# Engineering a nanobody against a prophage MuSo1 regulator

The target was the prophage MuSo1 transcriptional regulator, a Cro/CI family protein from an unclassified Marinomonas.

Target sequence: MTLDSNSRDIAMYARGDSMEPTIYSGDSLVIDKTMSSVTSDGGIYVINYDGELFVQRVQKQFHGTVEITSDNKNYGDIVIPSSDLNTLRIIGRVVWSGHPMI

Starting nanobody, numbered sequentially along the chain: QVQLQESGGGLVQAGDSLRLSCAASGRTLSNYWMGWFRQAPGKEREFVAASRGPTKSADSVKGRFTISRNNAKNTVYLQMNSLKPEDTAVYYCVATDKKPGLGKWEPEDFDYWGQGTQVTVSS

Structure prediction before any mutation:
Amino acid sequence: MTLDSNSRDIAMYARGDSMEPTIYSGDSLVIDKTMSSVTSDGGIYVINYDGELFVQRVQKQFHGTVEITSDNKNYGDIVIPSSDLNTLRIIGRVVWSGHPMI
Amino acid sequence: QVQLQESGGGLVQAGDSLRLSCAASGRTLSNYWMGWFRQAPGKEREFVAASRGPTKSADSVKGRFTISRNNAKNTVYLQMNSLKPEDTAVYYCVATDKKPGLGKWEPEDFDYWGQGTQVTVSS
């Protein structure tokens, strides 16, 4: 993946297994920082939650509630009511992921 | 010193509902995660659900169990609907003032544990 100068995209590596089988530890990710609003259809985002960075599936629900989901079913999901959203910041949406085949 | 006392366990039939309560004493826990682990016979302790405003639930109970709190009573509740035989376990109330994050929550993340209440779901 090649990023333009002045691009709002960033590249990073995934760590941990919370998004398996969708994203494996060590996968390369491209994040679009202009996509910092969560939709009702959801998507995979880089988030800052309570001071820490995570890569998780995030979906807007009723009444401003946000659900954060791990694709690895051993992790459980977190539902954040609108009154607690100050602890959640959306960095950007993951728009590409890949891993070396070797 | 914090003490947690569970109540509401018992024997029910598959498809029934049951509501567990856990009252904390010793201090106000309004800024703590409070919730539940369970342990079936021969199995390891398994996270069920917890709340501190935000709520977290295991995938195995999502849509069936609902956690809620009454901070004025220093009490957390677990409403268990559509119970299945595999929900049979000792349910432990847990609490922590740490911030265990969005990762997998393990028994070691919780500082305070109740004595447990038995829930048995017959088919």

All structures and changes in binding were computed rather than measured.

## Mutant 1: Lys56Tyr, Leu102Phe, Lys104Ala, Trp105Phe

Of the starting parent and this quadruple mutant, the better predicted binder was by far the parent. Binder Lys56 had hydrogen-bonded to the backbone of target Tyr75, Leu102 had rested on target Tyr49, Phe54 and Ile78, and Lys104 on target Asn74 and Tyr75. Binder Trp105 had no consistent partner. The mutant could not be placed reliably, so no single substitution could be blamed.

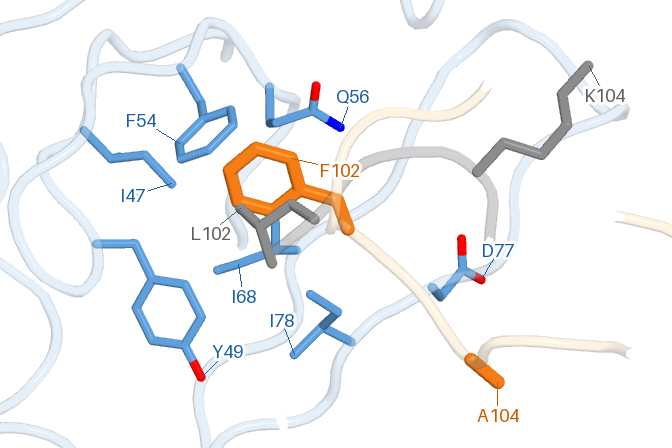
Leu102Phe and Lys104Ala near target Tyr49, Phe54 and Ile78, with old side chains gray, new ones orange and target residues blue. Dashes in these pictures mark polar contacts in a single prediction; the discussion ignores those that don't recur across predictions.

## Mutant 2: Ser57Ile, Ala58Leu, Lys99Thr, Leu102Pro

Computed against the parent, these substitutions were strongly negative for binding. Binder Ser57 had paired backbones with target Asp77, Ala58 had grazed target Gly76, and Lys99 had formed a salt bridge with target Asp50. Removing that positive charge, or putting rigid proline at the hydrophobic contact in CDR3, may have hurt, but no dependable structure emerged to settle it.

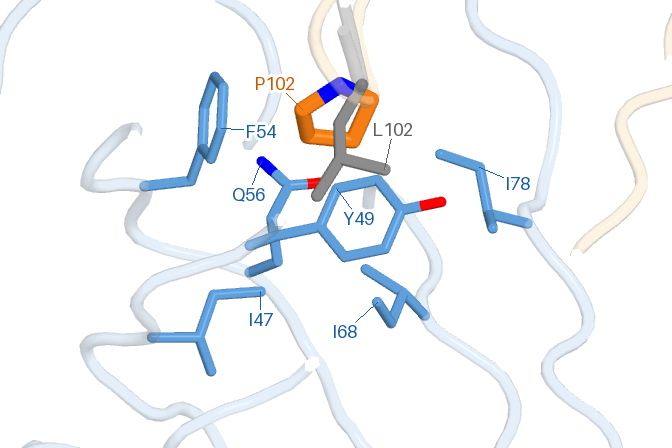
Leu102Pro beside target Tyr49, Phe54 and Ile78.

## Mutant 3: Asp59Gln, Gly103Asn

Judged against the parent, this pair conferred greatly improved predicted binding. In CDR2, Asp59 had held its negative charge close to target Asp77. Neutral glutamine hydrogen-bonded to that aspartate while still touching target Lys73, plausibly turning repulsion into attraction. In CDR3, Asn103 only brushed target Glu52, Phe54 and Tyr75, where glycine had brushed Tyr75. The mutant became the parent.

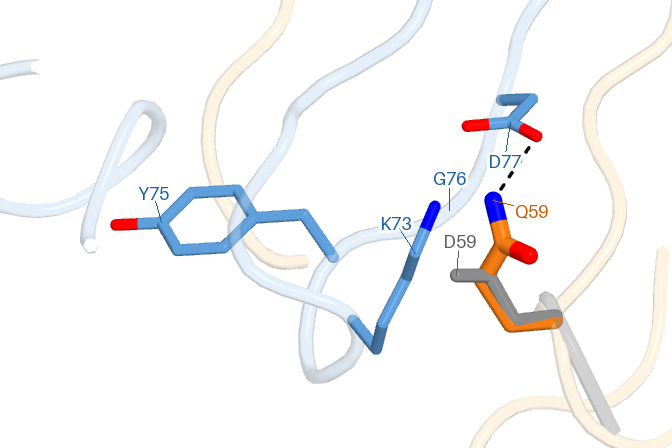
Asp59Gln beside target Lys73 and Asp77.

## Mutant 4: Pro54Ile, Lys56Leu, Asp97Asn, Pro100Leu

Between the parent and this mutant, the better predicted binder was the mutant. In CDR2, Ile54 kept proline's contact with target Asp84 and added the hydrophobic Ile78 and Ile80. Binder Leu56 stayed on target Ile78 but left Gly76, while binder positions 97 and 100 made no lasting contact before or after.

Elsewhere, binder Asn103 gained a hydrogen bond to target Ser70, and binder Lys99 one to the backbone of target Asp50. Better nonpolar packing probably contributed, although the effects were not separated. All four substitutions were carried forward.

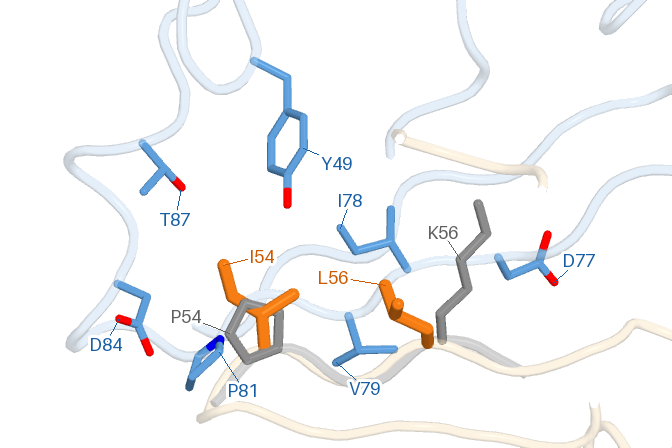
Pro54Ile and Lys56Leu near target Tyr49, Ile78 and Asp84.

## Mutant 5: Ile54Pro, Leu102Phe

Relative to the new parent, the computed outcome of this pair was negative for binding. The restored proline lost target Ile78. Binder Phe102 kept leucine's partners and added target Ile47, but neighbouring Asn103 lost its hold on target Ser70, Tyr75 and Gly76. The larger ring may have displaced the loop.

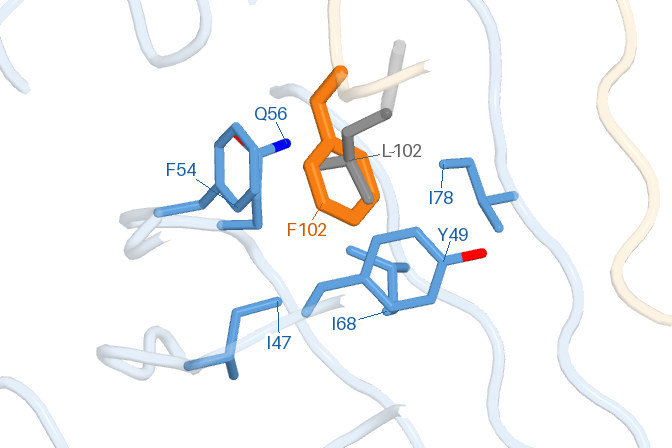
Leu102Phe among target Ile47, Tyr49, Phe54 and Ile68.

## Mutant 6: Thr55Val, Leu56Phe, Lys99His, Asn103His

Set against the parent, these substitutions greatly diminished predicted binding. Binder Val55 kept the backbone bond to target Val79, Phe56 stayed on target Ile78, and His99 still engaged target Asp50. The clearest change was at binder position 103, where histidine exchanged hydrogen bonds with target Ser70 and Gly76 for one with Gln56. That made it a suspect, though binder Ile54 also lost target Ile78.

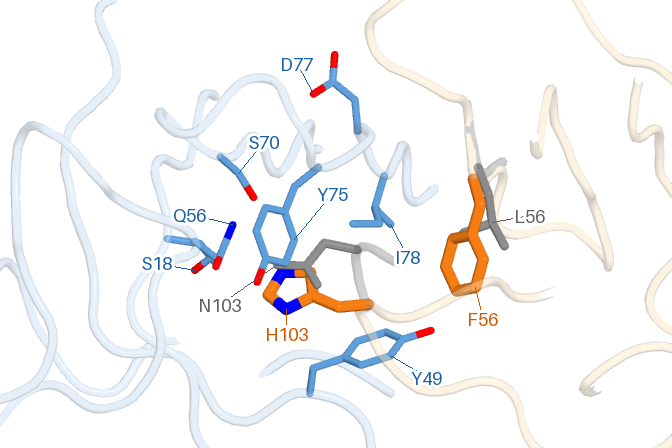
Asn103His and Leu56Phe near target Gln56, Ser70, Tyr75 and Ile78.

## Mutant 7: Asn103Glu

Of the parent and the Asn103Glu mutant, the parent was predicted to bind far better. Glutamate lay against target Phe54 and Tyr75 without asparagine's hydrogen bonds to target Ser70 and Gly76, and binder Leu102 slipped from target Gln56 and Ile68. A longer, charged side chain apparently suited this partly aromatic site poorly, perhaps because it shed water without gaining a polar partner.

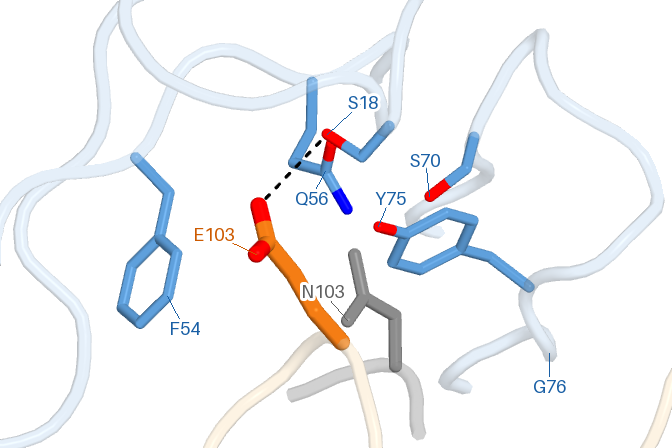
Asn103Glu near target Phe54, Ser70, Tyr75 and Gly76.

## Mutant 8: Gln59Asp

Computed against the parent, Gln59Asp was strongly negative for binding. Glutamine had touched target Lys73 and hydrogen-bonded to target Asp77, whereas the revertant had no reliable placement. This single substitution isolated the importance of binder position 59, where repulsion between carboxylates was the likely problem.

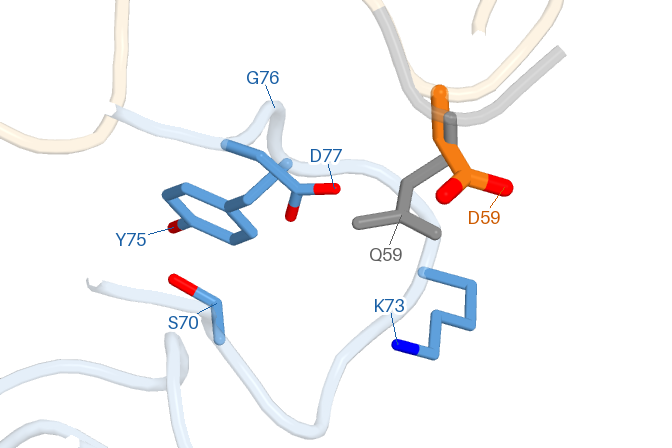
Gln59Asp beside target Lys73 and Asp77.

## Mutant 9: Ser57Arg, Asn103Tyr

Judged against the parent, this pair conferred essentially no change in predicted binding. Binder Arg57 added salt bridges with target Glu67 and Asp77. Binder Tyr103 lost the hydrogen bond to target Ser70, but kept the backbone bond to Gly76 and spread over target Ser18, Phe54, Gln56 and Tyr75. Gains and losses may have cancelled, and the parent was retained.

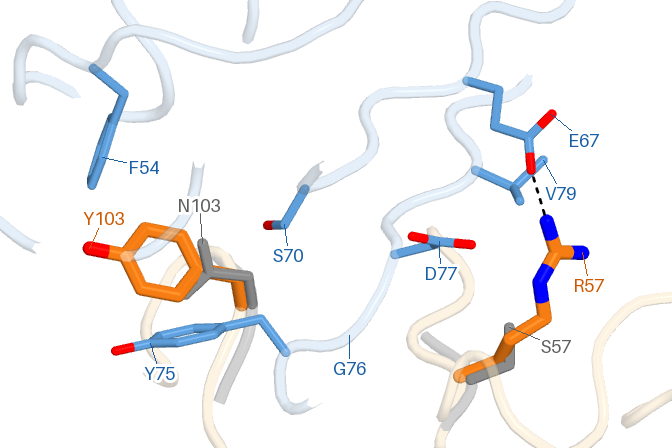
Asn103Tyr and Ser57Arg near target Phe54, Glu67, Tyr75 and Asp77.

## Mutant 10: Ile54Leu, Leu56Tyr, Lys99Tyr, Leu102Thr

Between this mutant and the parent, the parent was much the better predicted binder. Binder Ile54, Leu56 and Leu102 had converged on target Ile78, while Lys99 had held target Asp50. Small, polar threonine plausibly filled leucine's hydrophobic site badly, but the modelled complex was too uncertain to confirm this.

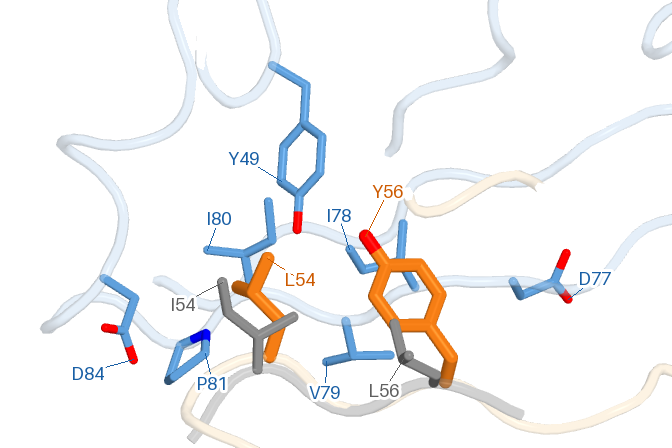
Ile54Leu and Leu56Tyr, overlaid on the parent's pose, near target Ile78, Ile80 and Asp84.

## Mutant 11: Gly53Asp, Ile54Gln, Leu102Tyr, Asn103Asp

Compared with the parent, the computed outcome of this set was strongly negative for binding. Two hydrophobic binder contacts became more polar, and an acid replaced the hydrogen-bonding Asn103. Another acid replaced Gly53, which had grazed target Pro81 and Asp84, and may have repelled the latter. Without a trustworthy structure, the cause remained open.

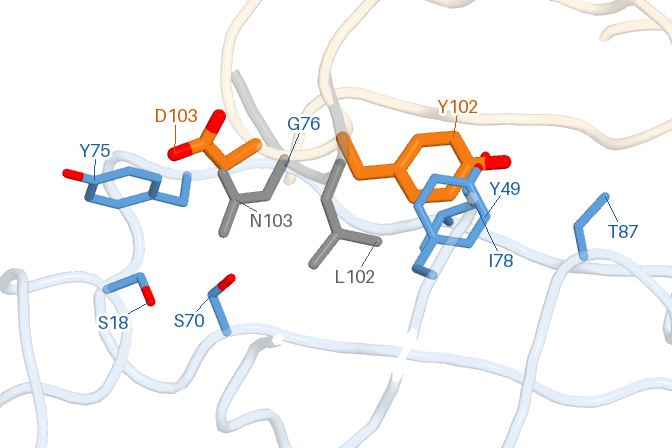
Leu102Tyr and Asn103Asp, overlaid on the parent's pose, near target Tyr49, Ser70, Tyr75 and Ile78.

## Mutant 12: Gln59Tyr, Lys99His

Against the parent, this pair conferred diminished predicted binding. Binder Tyr59 still touched target Lys73 but lost the hydrogen bond to Asp77. Binder His99 bonded to target Asp50, whose backbone lysine had held, and binder Asn103 lost its bond to target Ser70. Neutrality alone may not suffice at position 59, although histidine could share the blame.

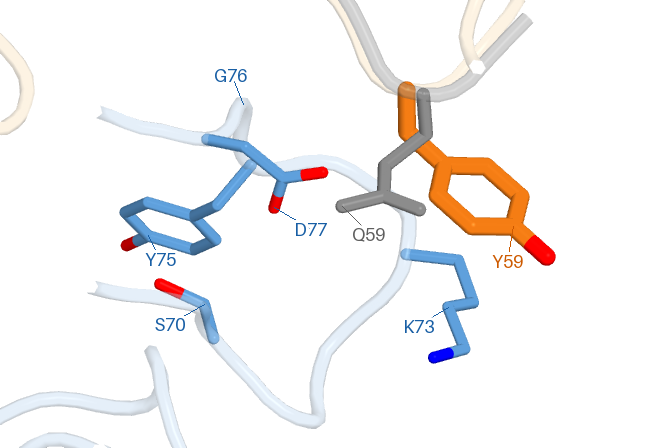
Gln59Tyr beside target Lys73 and Asp77.

## Mutant 13: Leu102Trp

Of the parent and the Leu102Trp mutant, the better predicted binder was the parent. Tryptophan retained target Tyr49, Phe54, Gln56, Ile68 and Ile78, and reached Ile47 as well. However, binder Lys99 left target Asp50, and binder Ile54 shifted from target Ile78 to Tyr49. As with phenylalanine, extra bulk seemed to gain local contact at the expense of other positions.

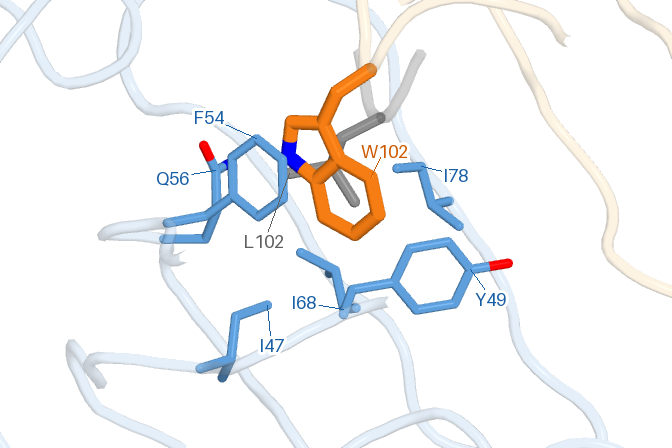
Leu102Trp among target Ile47, Tyr49, Phe54 and Ile78.

## Mutant 14: Ser57Trp

Computed against the parent, Ser57Trp was positive for binding. Tryptophan kept serine's backbone bond to target Asp77 and added no partner, so its own contacts did not explain the gain. Nearby, binder Gln59 acquired hydrogen bonds to the target backbone at Ser70, Asn72 and Tyr75, suggesting an indirect effect on how CDR2 sat. This mutant became the parent.

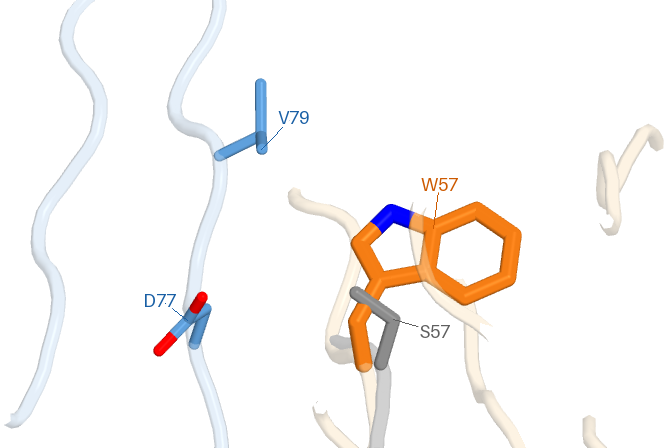
Ser57Trp beside target Asp77 and Val79.

## Mutant 15: Trp57Tyr, Trp105Phe

Judged against the new parent, this pair greatly diminished predicted binding. Binder Trp57 had paired backbones with target Asp77, and Trp105 in CDR3 had lain against target Gly76. With both rings made smaller, no convincing complex was modelled, and the two effects could not be separated.

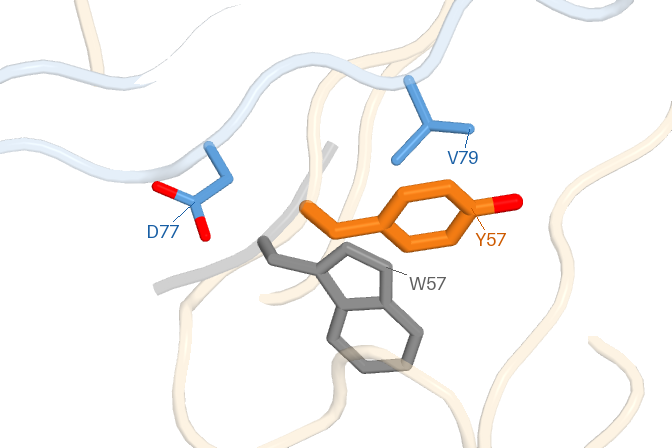
Trp57Tyr beside target Asp77 and Val79.

## Mutant 16: Trp57Tyr, Asn103Gly

Between the parent and this double mutant, the better predicted binder was the parent. Binder Tyr57 kept its backbone bond and touched target Val79. Binder Gly103 still paired with target Gly76 but, lacking a side chain, lost target Gln56, Ser70 and Tyr75, a likely cost. Because Tyr57 allowed a defined complex here, Trp105Phe became the stronger suspect in mutant 15.

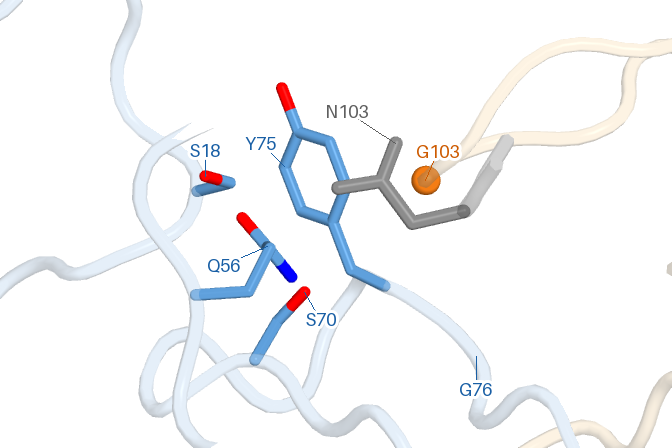
Asn103Gly near target Gln56, Ser70, Tyr75 and Gly76.

## Mutant 17: Gln59Asp

Computed against the Trp57 parent, Gln59Asp was again strongly negative for binding. The glutamine amide had bonded to target Asp77 and the backbone of target Ser70, Asn72 and Tyr75. The mutant could not be positioned with confidence, presumably because a carboxylate cannot donate hydrogen bonds and would repel Asp77.

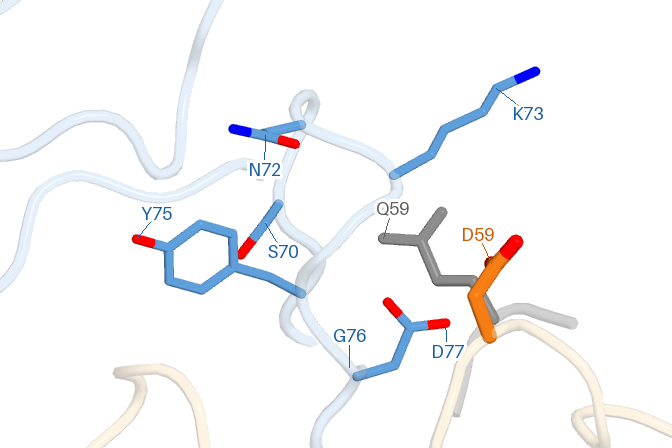
Gln59Asp near target Ser70, Asn72, Tyr75 and Asp77.

## The final design and what the target favors

The best design was mutant 14, predicted to bind far better than the start, with a confidently modelled interface. It carried Pro54Ile, Lys56Leu, Ser57Trp, Asp59Gln, Asp97Asn, Pro100Leu and Gly103Asn.

Final sequence: QVQLQESGGGLVQAGDSLRLSCAASGRTLSNYWMGWFRQAPGKEREFVAASRGITLWAQSVKGRFTISRNNAKNTVYLQMNSLKPEDTAVYYCVATNKKLGLNKWEPEDFDYWGQGTQVTVSS

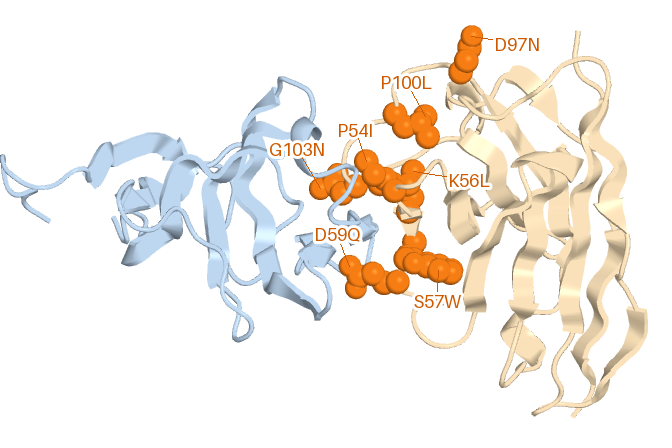
The final complex, with the target pale blue, the binder pale orange and side chains that differ from the start as orange spheres.

In CDR2, the predictions favored backbone pairing of binder positions 55 and 57 with target Val79 and Asp77, with tryptophan preferred over serine at 57. Aliphatic residues at 54 and 56 covered target Ile78, although they were never tested alone. The clearest preference was for glutamine at 59, a neutral hydrogen-bond donor beside target Asp77. Framework Lys62 supplied salt bridges to target Glu67 and Asp77.

In CDR3, the predictions favored leucine at 102, on the hydrophobic patch formed by target Tyr49, Phe54, Ile68 and Ile78. A compact amide at 103 bonded to target Gln56 and Ser70, though tyrosine was tolerated alongside Arg57. Binder Lys99 and Trp105 seemed worth keeping, on evidence from combined substitutions only. Above all, the predictions argued against acids at binder positions 59 and 103, and against bulky rings at 102, which added contacts while others were lost.